Designing a minibinder against cytoplasmic dynein light chain 1

Target, cytoplasmic dynein light chain 1 from Neoptera: MSDRKAVIKNADMSEEMQQDAVDCATQALEKYNIEKDIAAYIKKEFDKKYNPTWHCIVGRNFGSYVTHETRHFIYFYLGQVAILLFKSG

Starting binder, 93 residues: PPPAFPAAKLDRFVELFTDFRQAAEESDGTRASFRRLALRFVADVRAVFPDKDVRYRIEKKGKKFVLALKIIAPSGAQIFVSKSVEAAPGENQ

The predicted pose of the binder on its target:
Amino acid sequence: MSDRKAVIKNADMSEEMQQDAVDCATQALEKYNIEKDIAAYIKKEFDKKYNPTWHCIVGRNFGSYVTHETRHFIYFYLGQVAILLFKSG
Amino acid sequence: PPPAFPAAKLDRFVELFTDFRQAAEESDGTRASFRRLALRFVADVRAVFPDKDVRYRIEKKGKKFVLALKIIAPSGAQIFVSKSVEAAPGENQ
């Protein structure tokens, strides 16, 4: 049983989309152990559900934000893993 | 008008940052190694975004080496990333 605590650090997207990001990342962490594969899973799911083009970075001990424009940005922790997910274009 | 951060260039940036983060985690934790990896990453980012203002800072905060990097488009649109790694014990003297 995984013990993952979600902490949203910074977001510029609807609350529904924020919850989807957390749920999607939870699923990715259940399927994959490699950060690049986790990021690829989340990006692909968001491209499908919310249209291209999403970008995702997964890792530890990194900070990030995107400081402009669209309401399509979230930076959050799930356990000790940090996740940046944002849409370009 | 074209987006400030085109998707293909953002894909390349994500690859570069991912590679840098992994290399930094796998390094020997010395100032010299971290600085070398960070400067290579900065140069690669500048090559991806030659039309953008790429600013960076490499520093030691407590027991960690930190790279902070910001990419600023002429529009004012920005991307910021940072990465920290533990310094080797000898670096904390």

The site has two parts. The binder's strand 3 pairs, backbone to backbone, with target residues N61 to T67, while its helix 1 lies across a surface that includes target H55, I57, F62 and F86.

All structures and binding outcomes here are computed predictions, not measurements. Each candidate changes the template, meaning the best binder so far, and is compared with it.

1. Q: Binder loop residue F5 only grazes target S88. Would you expect F to W at position 5 to destabilise the complex?
A: No, predicted stability stays about the same, and the template is kept. W5 touches and hydrogen-bonds to target E69, to no evident benefit.

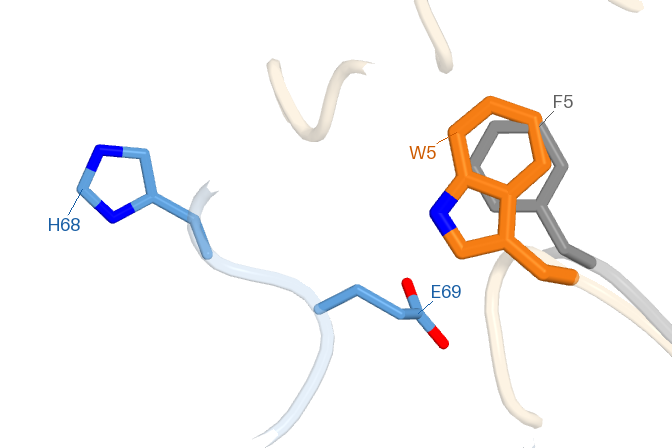
F to W at position 5, with the old side chain gray, the new one orange, and target H68 and E69 blue. In every panel, a dashed line is a polar contact in that particular model; only those that persist from model to model count as bonds in the text.

2. Q: In helix 1, A7 rests on target T53; in strand 3, K83 hydrogen-bonds to the backbone of target R60. Changing A to S at position 7 and K to F at position 83 would impair recognition. True?
A: Not true; predicted recognition improves greatly, and this becomes the template. S7 still meets target T53, while F83 trades the hydrogen bond for packing against target N61 and F62. Neither change can be credited alone.

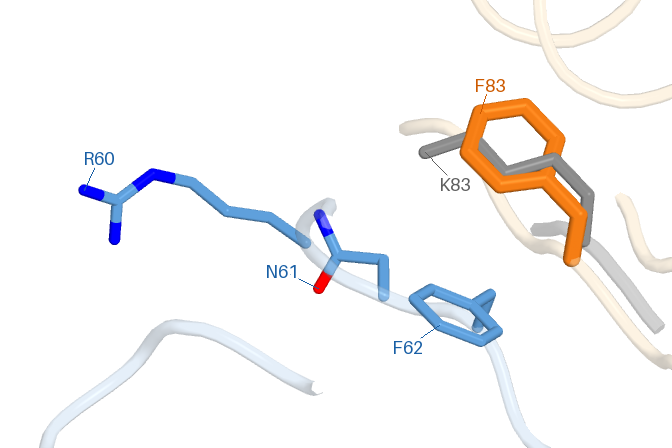
K to F at position 83, beside target R60, N61 and F62.

3. Q: In strand 3, A77 touches target E69 and S82 hydrogen-bonds to target G63. What would you expect from A to R at position 77 with S to P at position 82?
A: Expect much weaker binding; the template stays. R77 hardly reaches target E69, P82 keeps only part of the bonding to target G63, and binder I79 and F80 lose some packing. Proline lacks a backbone NH and may distort the strand, though R77 could contribute.

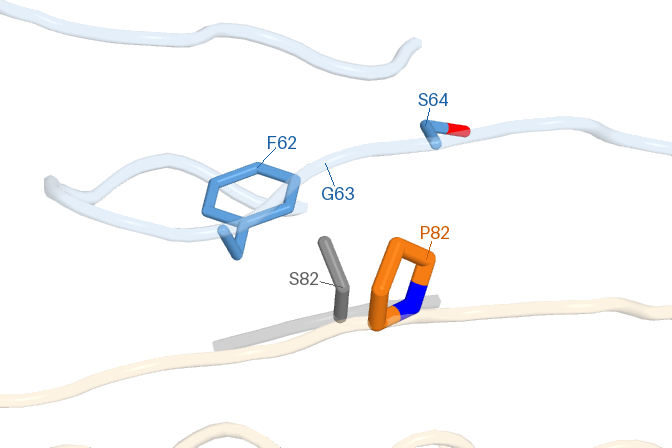
S to P at position 82, beside target F62, G63 and S64.

4. Q: R21 in helix 1 forms a salt bridge with target E35 and hydrogen-bonds to the backbone of target V58. S33 in helix 2 has no steady target contact, and V81 in strand 3 grazes target G63 and S64. Would R to M at position 21, S to T at position 33 and V to I at position 81 destabilise the complex?
A: No, the complex is predicted to be stabilised, and all three enter the template. M21 gives up the polar bonds and lies against target F62, while T33 and I81 add no contacts. Nonpolar packing may help, though no change is isolated. The gain comes despite binder E25 now sitting near the like-charged target E35.

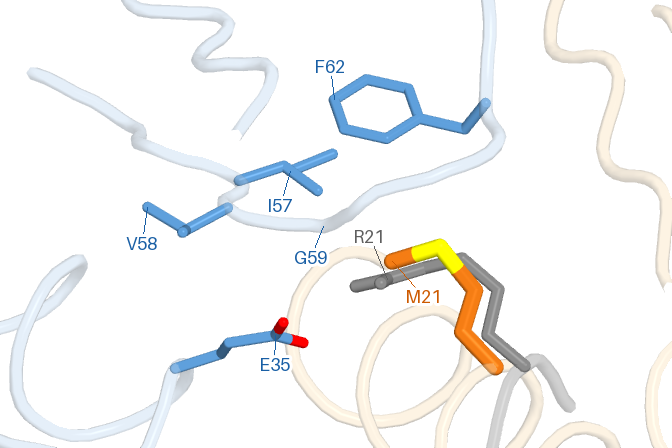
R to M at position 21, with target E35, V58 and F62 among the neighbours.

5. Q: F80 in strand 3 hydrogen-bonds through its backbone to target S64 and Y65, and leans on the latter. F to V at position 80 would impair recognition. True?
A: Not true; predicted recognition holds steady, and the template stands. V80 keeps these contacts, suggesting that a ring is unnecessary here.

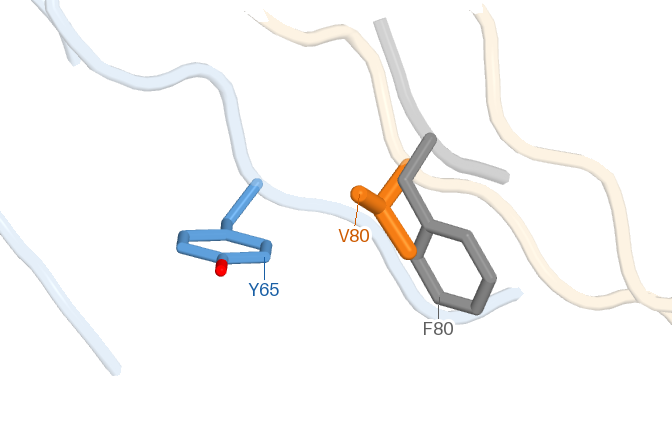
F to V at position 80, beside target Y65.

6. Q: L10 in helix 1 sits against target H55 and F86. What would you expect from L to T at position 10?
A: Expect roughly unchanged binding, so the template remains. T10 reaches the same residues, apparently serving as well as leucine.

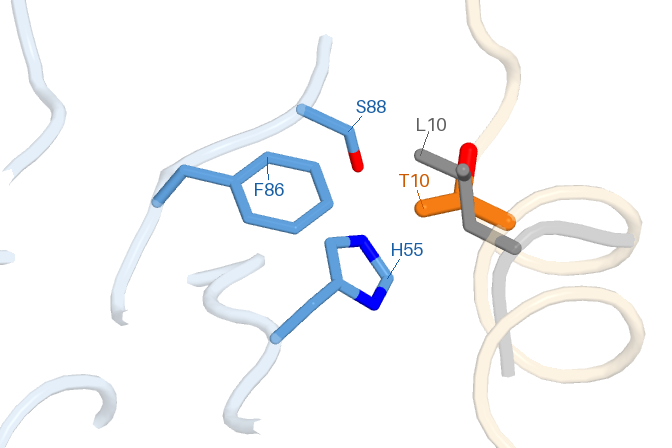
L to T at position 10, beside target H55, F86 and S88.

7. Q: In strand 3, G76 brushes target T67 and H68, and Q78 pairs with the backbone of target T67. Would G to L at position 76 with Q to V at position 78 destabilise the complex?
A: No, modelled stability is much the same, and neither is kept. L76 only skims target T67. V78 adds contact with target Y65 and preserves the backbone pairing, which probably matters more.

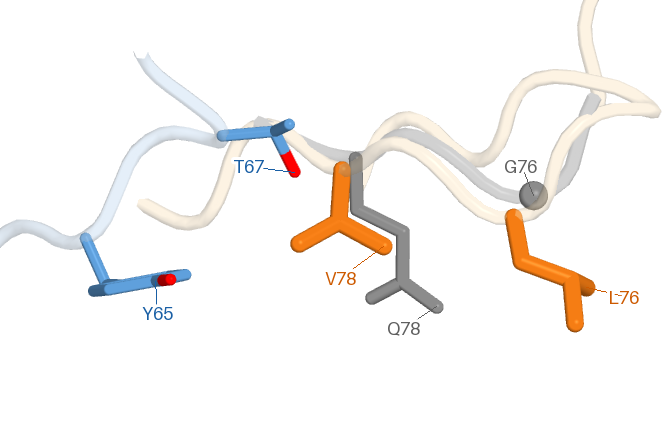
G to L at position 76 and Q to V at position 78, beside target Y65 and T67.

8. Q: Binder M21 touches target F62, and binder F83 touches target N61 and F62. M to Y at position 21 with F to Y at position 83 would impair recognition. True?
A: True, predicted recognition is impaired, and the template stays. Y21 meets target E35 and G59 and hydrogen-bonds to the backbone of target R60; Y83 retains only target N61. Both leave target F62, although binder I81 now reaches it, and binder D19 loses a salt bridge with target K36. Either loss might explain the decline.

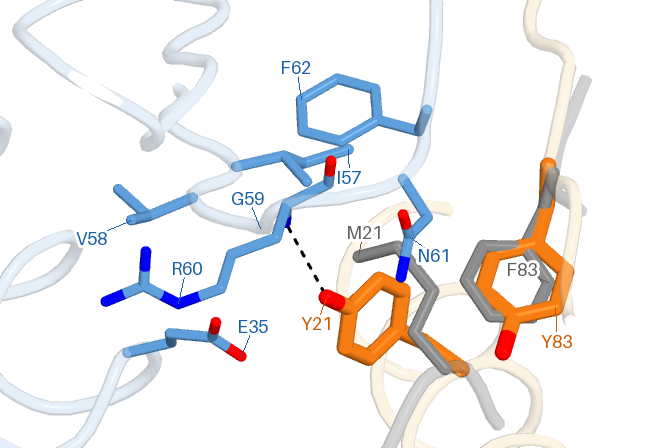
M to Y at position 21 and F to Y at position 83, near target E35, G59, R60, N61 and F62.

9. Q: Binder Q78 holds target T67 through backbone hydrogen bonds. What would you expect from Q to Y at position 78?
A: Expect similar binding, with no new template. Y78 keeps those bonds and packs against target Y65 and T67. As with valine, extra side-chain contact seems to add little here.

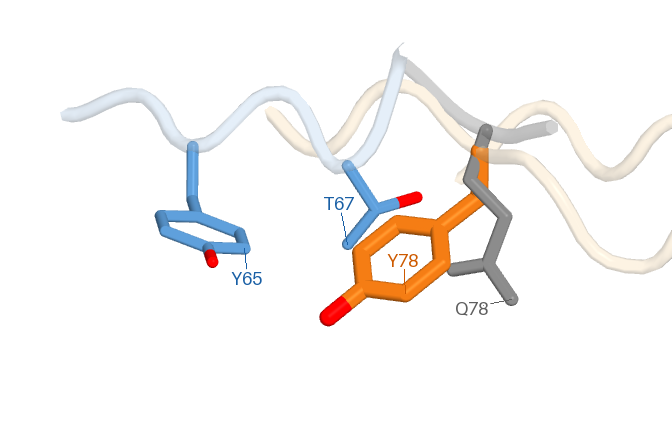
Q to Y at position 78, beside target Y65 and T67.

10. Q: In helix 1, F17 nestles against target I57 and F62, and D19 forms a salt bridge with target K36. Would F to Y at position 17 with D to S at position 19 destabilise the complex?
A: Yes, the predicted destabilisation is large, and both are discarded. Y17 keeps the same partners, S19 has no steady contact, and binder F80 and S82 lose some hydrogen bonding to the target. A hydroxyl in a nonpolar patch, the missing salt bridge, or both may be responsible.

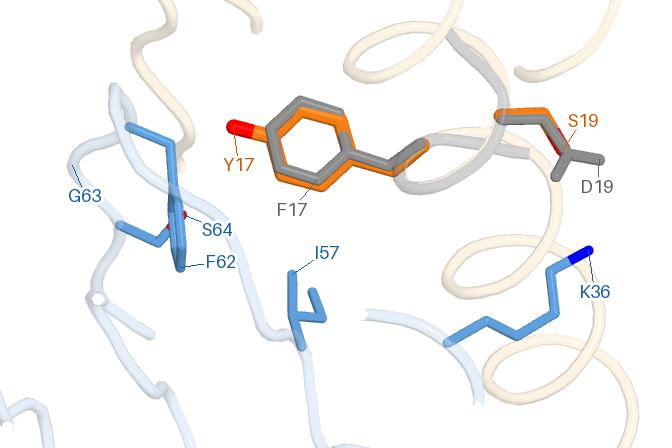
F to Y at position 17 and D to S at position 19, near target K36, I57 and F62.

11. Q: Binder F83 lies against target N61 and F62. Reverting F to K at position 83 would impair recognition. True?
A: Not true; predicted recognition stays about level, and the template keeps F83. K83 regains its hydrogen bond to the backbone of target R60. The ring appears dispensable in this template, which cautions against crediting it for candidate 2.

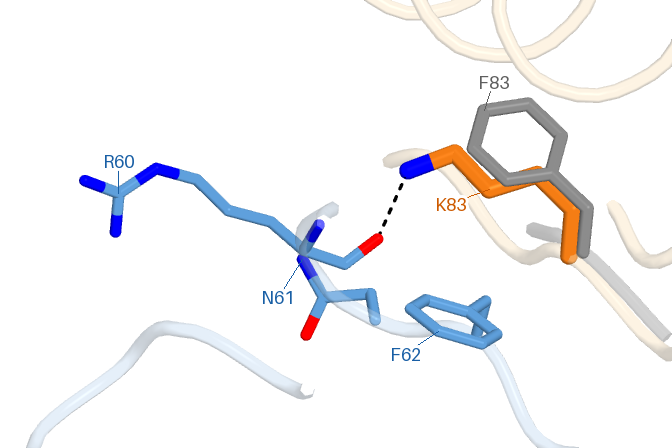
F to K at position 83, beside target R60, N61 and F62.

12. Q: K52, in a binder loop, makes no lasting contact with the target. What would you expect from K to A at position 52?
A: Expect stronger binding, probably; this becomes the template. A52 makes no lasting contact either, so the contacts do not explain the gain.

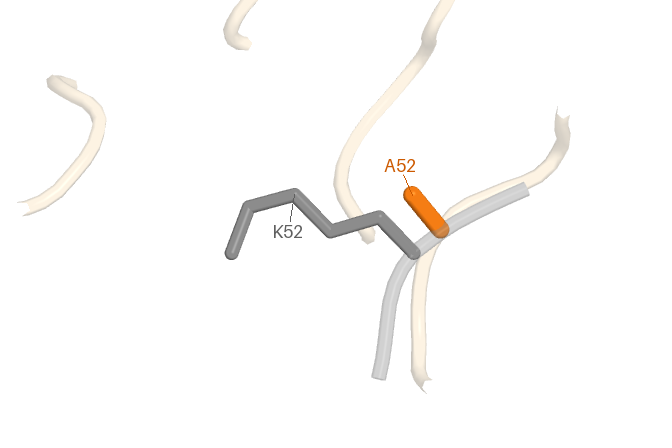
K to A at position 52, with no target residue near enough to draw.

13. Q: Binder L10 rests on target H55 and F86. Would you expect L to Y at position 10 to destabilise the complex?
A: No, the modelled complex is stabilised, and Y10 joins the template. It keeps both partners, reaches target S88 and hydrogen-bonds to the backbone of target T67. Binder A4 now touches target T67, and binder S7 hydrogen-bonds to target S88. The ring probably fills the space while carrying its hydroxyl to the target backbone.

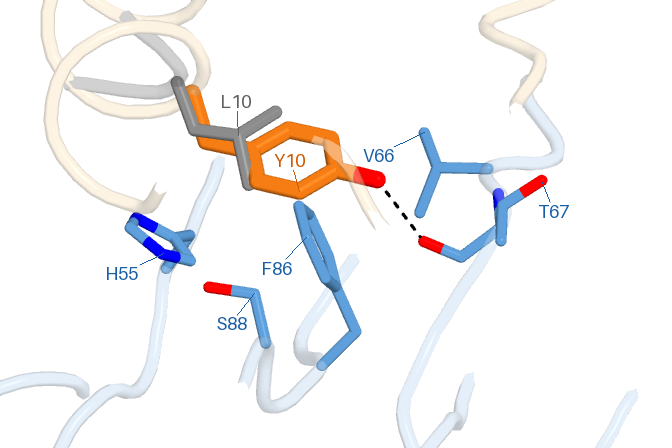
L to Y at position 10, among target H55, V66, T67, F86 and S88.

14. Q: Binder Y10 spans target H55, F86, S88 and T67. Y to N at position 10 would impair recognition. True?
A: True, predicted recognition suffers, and Y10 stays. N10 touches target H55 and F86 and hydrogen-bonds to target S88, but seems too short to reach target T67.

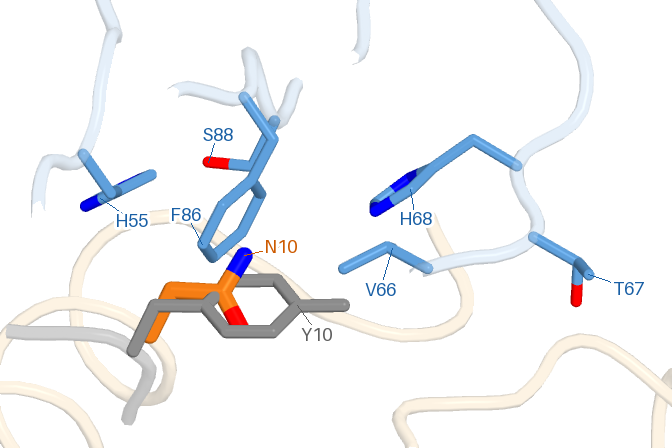
Y to N at position 10, near target H55, T67, F86 and S88.

15. Q: I79 in strand 3 contacts target V66. What would you expect from I to V at position 79?
A: Expect binding to stay about the same; the template keeps I79. V79 holds that contact, plausibly because both side chains are branched, nonpolar and suited to strands.

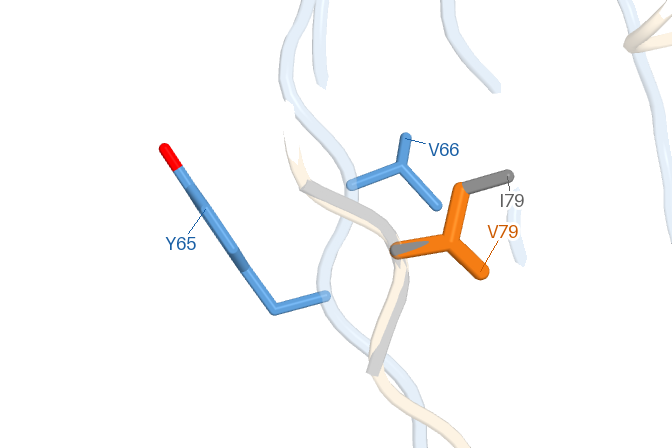
I to V at position 79, beside target Y65 and V66.

16. Q: Binder Y10 covers target H55, F86 and S88 and bonds to the backbone of target T67. Would Y to T at position 10 destabilise the complex?
A: Yes, predicted stability falls, and the template is unchanged. T10 retains only target H55 and F86. Threonine can match leucine, but apparently neither has tyrosine's reach.

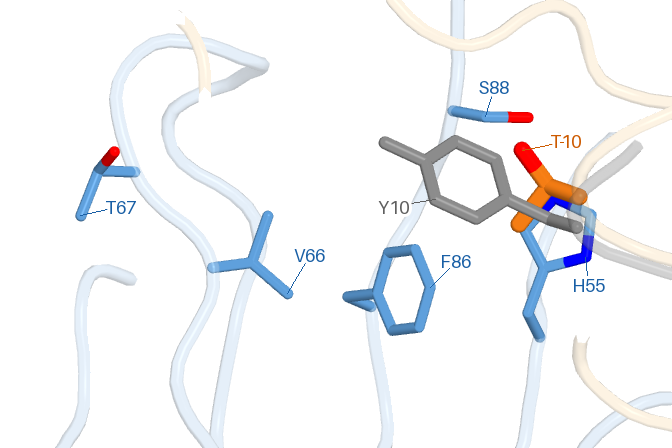
Y to T at position 10, near target H55, T67, F86 and S88.

17. Q: Binder D19 pairs its charge with target K36, and binder I81 lightly touches target G63 and S64. D to H at position 19 with I to E at position 81 would impair recognition. True?
A: True, predicted recognition is severely impaired, and both are dropped. The binder shifts: H19 has no steady contact, E81 makes backbone hydrogen bonds to target S64 and Y65, and Y10 loses its bond to target T67. The lost salt bridge, the new charge on the strand, or both may drive this.

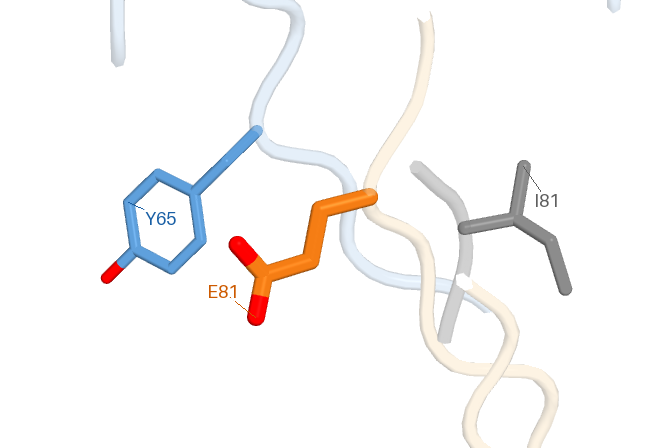
I to E at position 81, beside target Y65, with the old binder laid onto the new pose.

18. Q: Binder loop residue A4 touches target T67, and the backbone of binder F80 bonds to target S64 and Y65. What would you expect from A to G at position 4 with F to N at position 80?
A: Expect weaker binding; the template stays. G4 scarcely meets target T67, N80 keeps the backbone bonds, and binder F83 loses contact with target F62. Glycine may loosen the loop, or asparagine may support the strand less well than phenylalanine or valine.

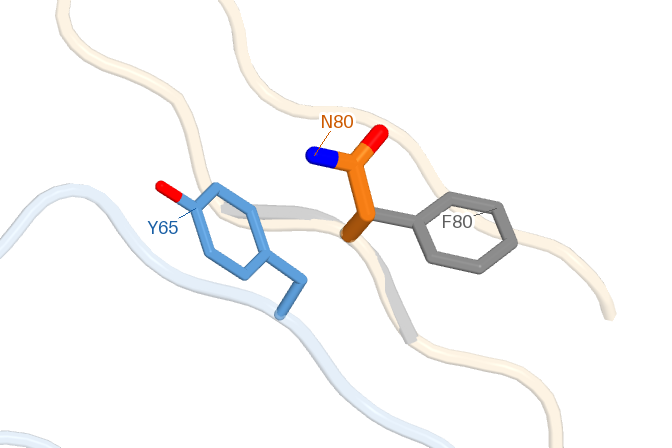
F to N at position 80, beside target Y65.

The best design overall is candidate 13: PPPAFPSAKYDRFVELFTDFMQAAEESDGTRATFRRLALRFVADVRAVFPDADVRYRIEKKGKKFVLALKIIAPSGAQIFISFSVEAAPGENQ

It carries S7, Y10, M21, T33, A52, I81 and F83 from candidates 2, 4, 12 and 13. Its interface is modelled with confidence, and its predicted binding is far better than the starting binder's.

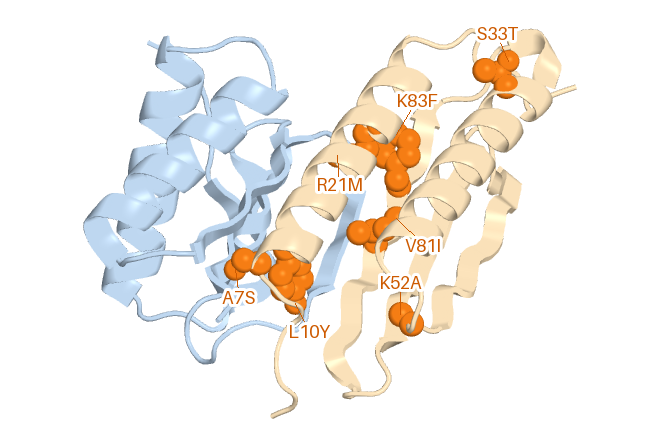
The final complex, with the target pale blue, the binder pale orange and side chains that differ from the start as orange spheres.

The predictions favor a binder that pairs a strand with target N61, G63, Y65 and T67 through binder positions 84, 82, 80 and 78. Side chains along this strand have some freedom: Q, V or Y at 78, I or V at 79, F or V at 80, and F or K at 83.

On helix 1, the clearest preference is tyrosine at position 10, which packs against target H55, F86 and S88 while bonding to the backbone of target T67. With less certainty, because these positions change only alongside others, the predictions favor nonpolar F17 against target I57 and F62, M21 against target F62, and acidic D19 opposite target K36. Alanine is also preferred to lysine at position 52, for no visible reason.

The predictions argue against L, T or N at position 10, and against tyrosines at 21 and 83 together. Proline at 82, glutamate at 81, asparagine at 80, tyrosine at 17 and loss of the charge at 19 are also best avoided, although each appears only in a paired change and its own share of the loss is unknown.